Interviewer: The target is the ribosomal processing cysteine protease Prp from Lachnospiraceae: MIRVTVTKHHGTYTQLVCDGHAGFAEYGSDIVCAACSMLILNTINGLDAITHTKMDVQSEESGHIEVTFREELNDREMVLLDAMILGLTQVRKEYGNSYLKFYIKEV

The starting binder is an antibody Fv, numbered sequentially along each chain: VH: QVQLVQSGAEVKKPGSSVKVSCKASGGSFSSFVLSWVRQAPGQGLEWMGGINAEFGTTNYAQKFQGRVTITADESTSTAYMELSSLRSEDTAVYYCARRIPFPIFMWALAVWGQGTMVTVSS VL: QSVLTQPPSVSGAPGQRVTISCTGGNSDEGGGLLGHWYQQLPGAAPKLLIYGNILRLSGVPDRFSGSQSGTSASLAITGLQADDEADYYCQSWDMELRGAFFGGGTQLTVL

How does it sit?

Designer: Heavy CDR-H3 lays a hydrophobic stretch against the target helix carrying C33, S37 and L41. Light CDR-L2 runs beside a target strand, pairing backbones with S59 near the acidic E60 and E61. All structures and outcomes here are computer predictions, not measurements.

Interviewer: What does light Y51→F do?

Designer: Predicted affinity decreases. This framework tyrosine rests against target S59, and the mutant cannot be placed reliably. Only the hydroxyl is removed, so it probably matters beside that serine.

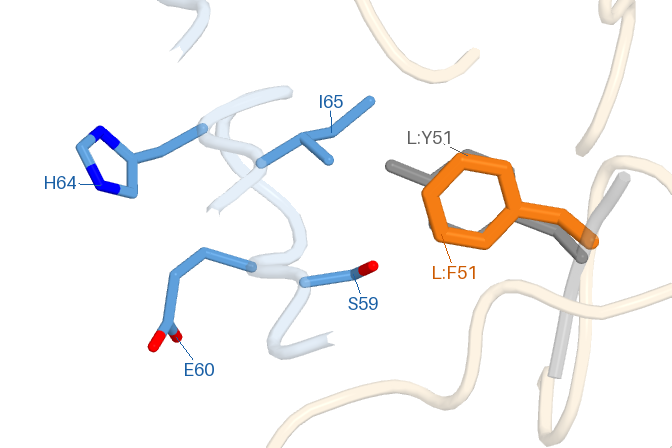
Light Y51→F near target S59 and E60, with the old side chain gray, the new one orange and target residues blue. These views use one predicted model apiece and draw its polar contacts as dashes; the text counts only contacts that most of the models share.

Interviewer: And heavy A110→R + light L57→D?

Designer: Predicted affinity decreases sharply. Heavy A110 touches target E61, while light L57 lies across target S59, E60 and E61. The mutant's placement is uncertain. Aspartate may repel the glutamates, or arginine may crowd the site.

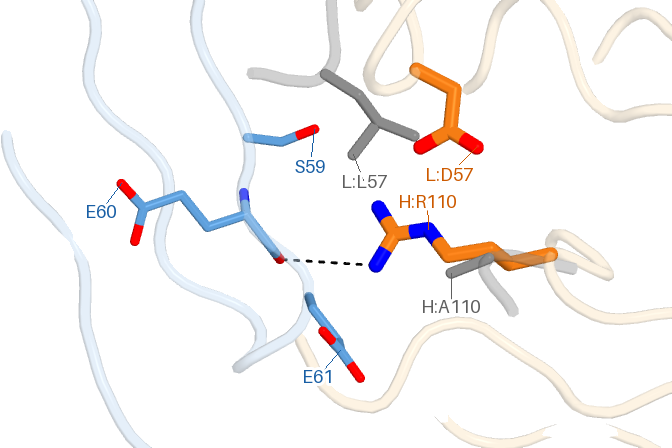
Heavy A110→R + light L57→D beside target S59, E60 and E61.

Interviewer: What about light L57→E alone?

Designer: Again there is a large decrease in predicted affinity, with no dependable structure. Glutamate plausibly sacrifices leucine's nonpolar contact while bringing negative charge to an acidic patch.

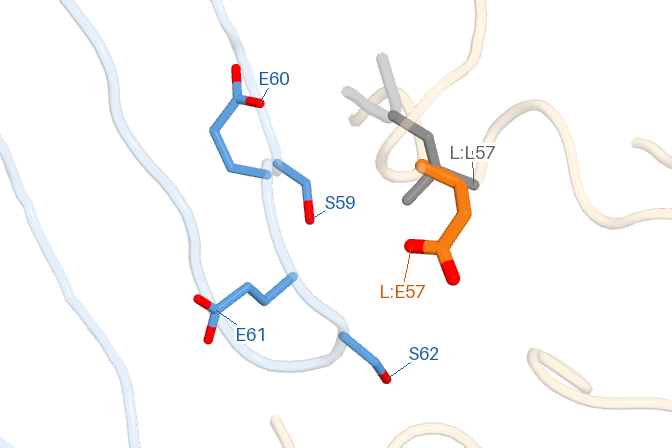
Light L57→E beside target S59 through S62.

Interviewer: How does heavy F102→T fare?

Designer: Predicted affinity decreases. The phenylalanine nestles among target I2, G20, C33, S37 and I40. Threonine is probably too small to fill that space, though the model offers no trustworthy arrangement.

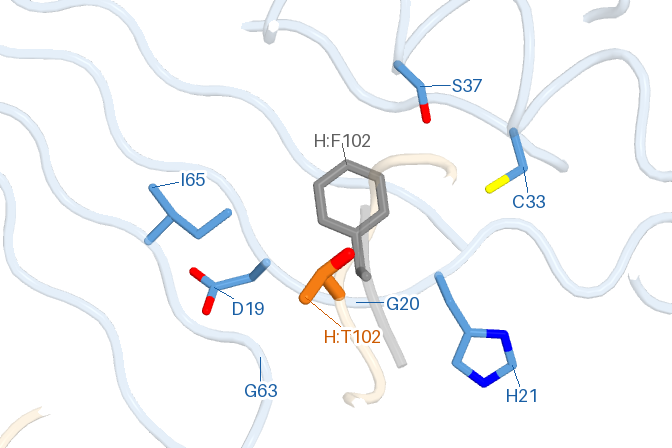
Heavy F102→T near target G20, C33 and S37.

Interviewer: And heavy M106→I?

Designer: Predicted affinity is essentially unchanged, so methionine stays. Both side chains lean on target L41, suggesting that either aliphatic shape serves.

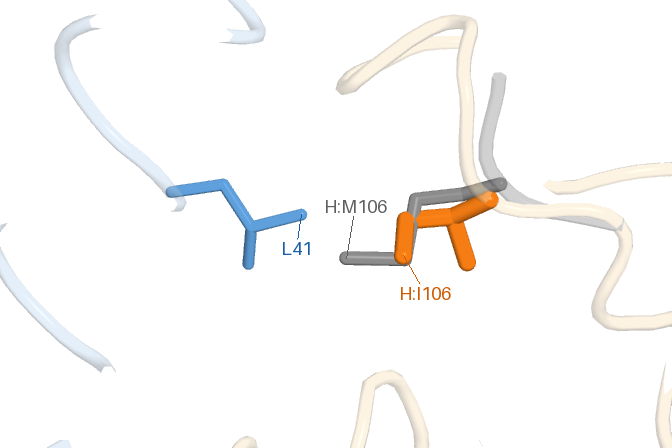
Heavy M106→I beside target L41.

Interviewer: What happens with light L57→T?

Designer: Predicted affinity decreases steeply, and the binding geometry is unresolved. Threonine is neutral, so charge cannot be the whole story here. Covering target S59 through E61 seems to take a longer nonpolar side chain.

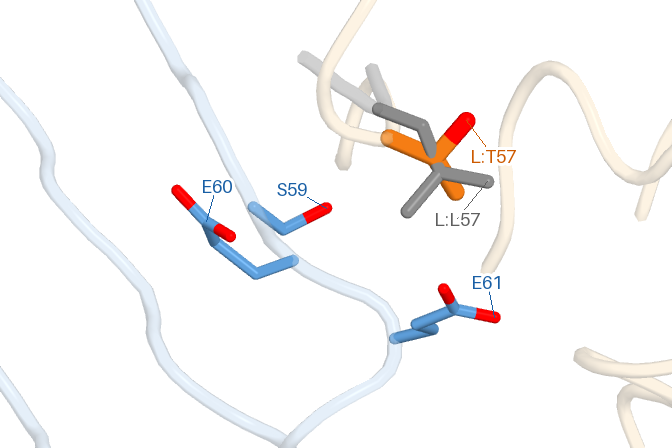
Light L57→T beside target S59, E60 and E61.

Interviewer: And heavy I100→P?

Designer: It brings a large decrease in predicted affinity. Isoleucine contacts target E61 and G63, whereas the mutant has no reliable placement. Proline shortens the side chain and constrains the backbone, possibly distorting CDR-H3.

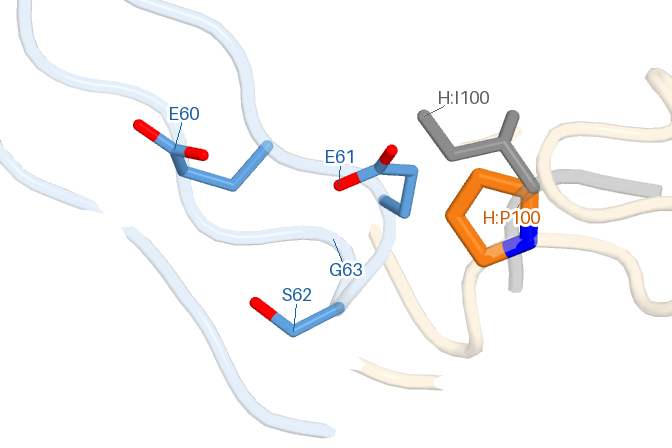
Heavy I100→P near target E61 and G63.

Interviewer: What does light L55→I do?

Designer: Predicted affinity increases greatly, and this mutant becomes the incumbent. Leucine touches target I44, V57 and I65, while isoleucine touches V57 and S59. Light Y51 gains a hydrogen bond to target S59 as light R56 loses one, and heavy F105 reaches target L41. Branching nearer the backbone may suit the strand pairing, but these contacts don't explain so large a gain.

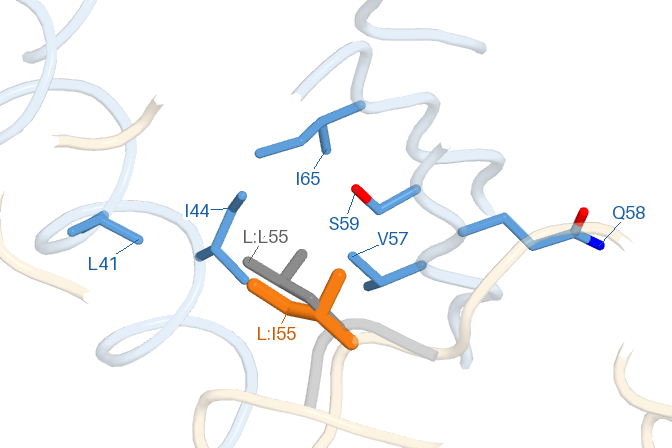
Light L55→I among target I44, V57, S59 and I65.

Interviewer: And heavy P101→A?

Designer: Against the new incumbent, predicted affinity decreases sharply. Alanine keeps proline's contact with target S62 and even adds backbone hydrogen bonds to target A22 and E61, although heavy F55 leaves target Y27. Proline's rigidity may be worth more than the added bonds.

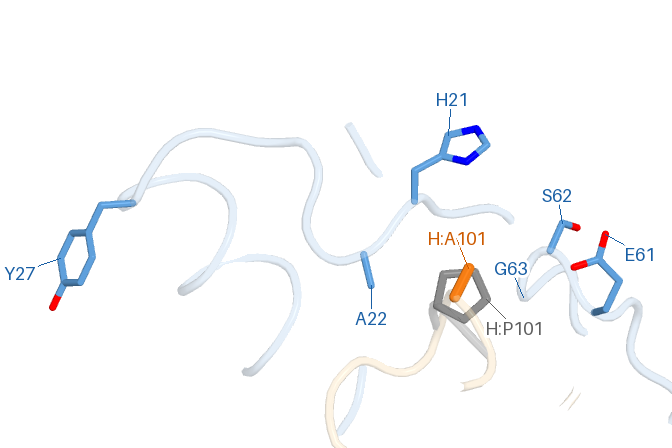
Heavy P101→A near target A22, E61 and S62.

Interviewer: What about heavy F55→Y + light L57→M?

Designer: Predicted affinity increases, and both substitutions are carried forward. Heavy F55 touches target E26 and Y27, but the tyrosine makes no lasting contact. At light 57, methionine trades target E60 for S59 and keeps E61, which heavy I100 now also reaches. A long nonpolar chain plausibly suits this spot, though neither substitution can be credited alone.

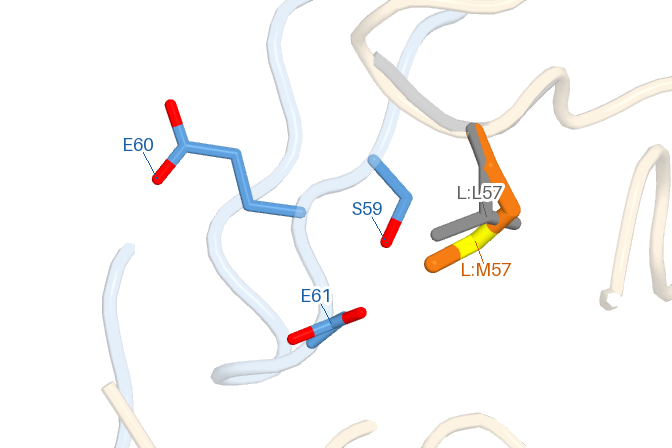
Light L57→M beside target S59, E60 and E61.

Interviewer: And heavy E54→L + heavy F102→S?

Designer: Predicted affinity decreases. Heavy E54 only grazes target E26, and leucine finds no stable partner. Serine gives up phenylalanine's contacts with target C33, S37 and I40, merely brushing G20, G63 and I65. The binder shifts, and heavy P103 loses target L41 and I65. Lost bulk is the likelier cause, given the threonine result.

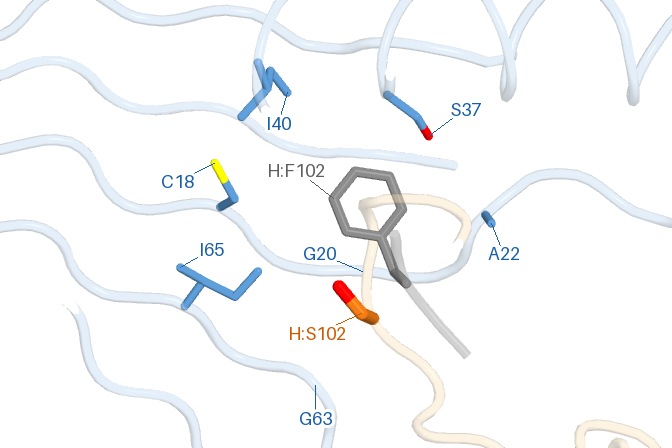
Heavy F102→S near target G20, S37, I40 and I65.

Interviewer: How does heavy P103→E fare?

Designer: The decrease in predicted affinity is large. Proline sits against target S37, L41 and I65, which glutamate hardly reaches. Heavy I100 loses target E61 and G63, and heavy I104 loses its backbone hydrogen bond to target S37. A charge probably fits poorly on this mostly hydrophobic patch.

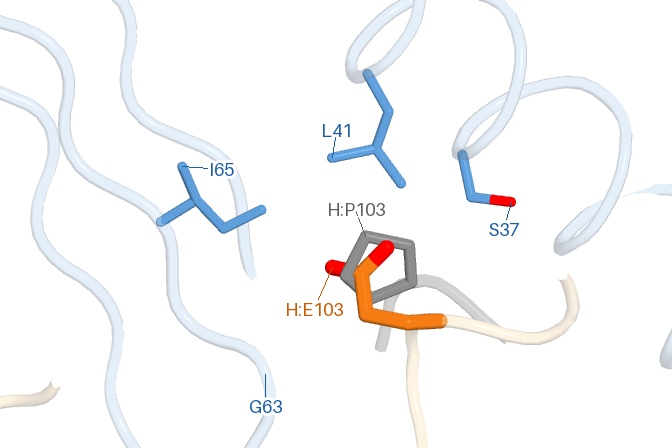
Heavy P103→E near target S37, L41 and I65.

Interviewer: And heavy P103→K + light Y51→N?

Designer: Predicted affinity decreases heavily. Lysine keeps target I65 and hydrogen-bonds to the backbone of target G63, but leaves S37 and L41. Asparagine loses tyrosine's hydrogen bond to target S59 and scarcely meets it. Either substitution could be responsible.

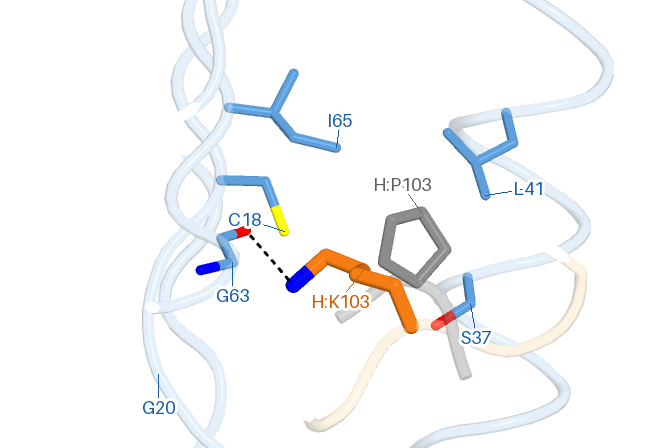
Heavy P103→K near target L41, G63 and I65.

Interviewer: What does heavy I104→E do?

Designer: Predicted affinity increases, making this the incumbent. Like isoleucine, glutamate touches target C33 and A34 and hydrogen-bonds through its backbone to S37, so the contacts don't explain the gain. Those target residues begin a helix, where free backbone NH groups nearby might welcome a carboxylate.

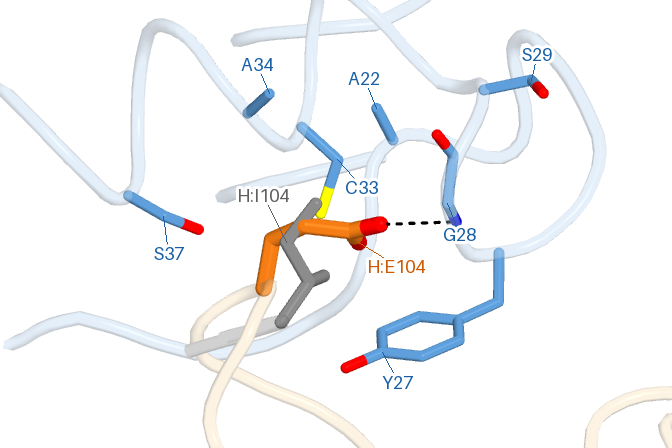
Heavy I104→E near target G28, C33, A34 and S37.

Interviewer: And heavy P103→Y + heavy M106→F?

Designer: Predicted affinity decreases. Tyrosine keeps proline's contacts with target S37, L41 and I65, and phenylalanine keeps methionine's with L41, but heavy F102 loses target C33. The added rings may crowd the loop, though the contacts leave the cause unclear.

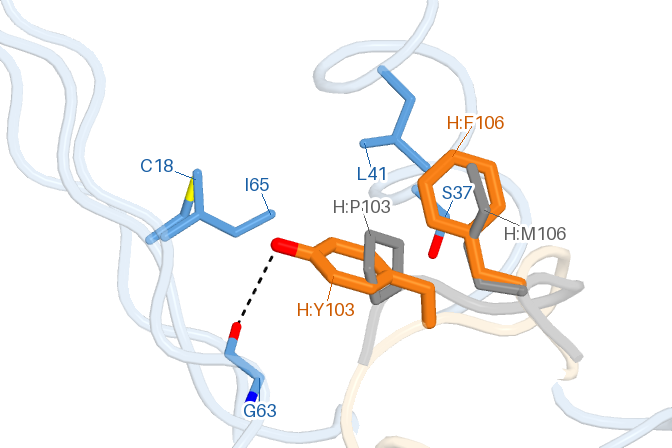
Heavy P103→Y + heavy M106→F near target S37, L41 and I65.

Interviewer: What about heavy P103→M + light G32→Y?

Designer: Predicted affinity increases, and both substitutions stay. Methionine keeps target S37 but exchanges L41 and I65 for I2, C33 and C36, while heavy F102 moves from target C33 to C18. Light G32 has no persistent contact, whereas tyrosine hydrogen-bonds to target N42 and rests on N45. Flexible hydrophobic filling and a new polar contact could both help, but their shares are unknown.

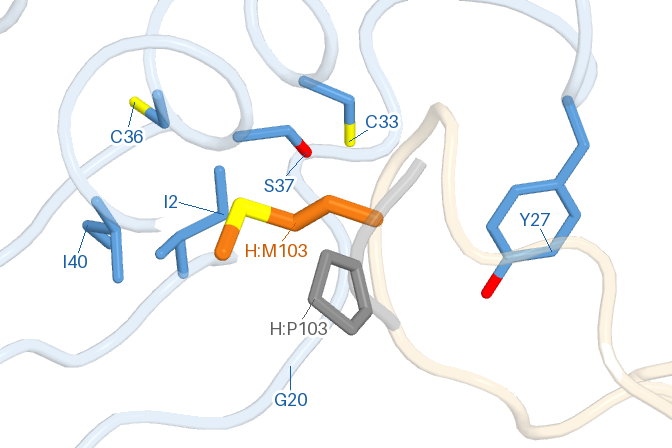
Heavy P103→M among target I2, C33, C36 and S37.

Interviewer: Which design comes out best overall?

Designer: That one, combining heavy F55→Y + P103→M + I104→E with light G32→Y + L55→I + L57→M. Its predicted affinity is far above the start's, and its interface is confidently modelled: VH: QVQLVQSGAEVKKPGSSVKVSCKASGGSFSSFVLSWVRQAPGQGLEWMGGINAEYGTTNYAQKFQGRVTITADESTSTAYMELSSLRSEDTAVYYCARRIPFMEFMWALAVWGQGTMVTVSS VL: QSVLTQPPSVSGAPGQRVTISCTGGNSDEGGYLLGHWYQQLPGAAPKLLIYGNIIRMSGVPDRFSGSQSGTSASLAITGLQADDEADYYCQSWDMELRGAFFGGGTQLTVL

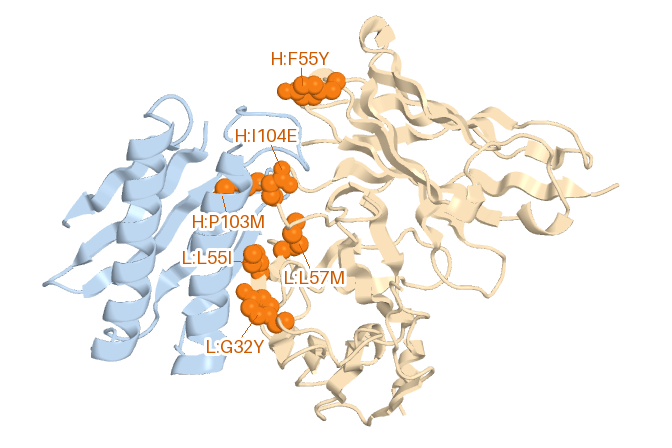
The whole final complex, with the target pale blue, the binder pale orange and side chains that differ from the start as orange spheres.

Interviewer: So what does this target want from a binder?

Designer: The predictions favor a firmly shaped, largely hydrophobic CDR-H3 against the target helix, with heavy I100 and P101 retained, a bulky residue at heavy 102 and an aliphatic one at heavy 106. Methionine at heavy 103 belongs to a favored pair. Glutamate is favored at heavy 104, and in the final model it hydrogen-bonds to the backbone of target G28 and D30.

Along the target strand, they favor backbone pairing through light R56 and S58, isoleucine at light 55, tyrosine at light 51 for target S59, and leucine or methionine at light 57. Light Y32 extends the interface to target N42 and N45, though its benefit is not isolated.

They disfavor acidic or short polar residues at light 57, small ones at heavy 102, charge at heavy 103, and adding proline at heavy 100 or removing it at heavy 101.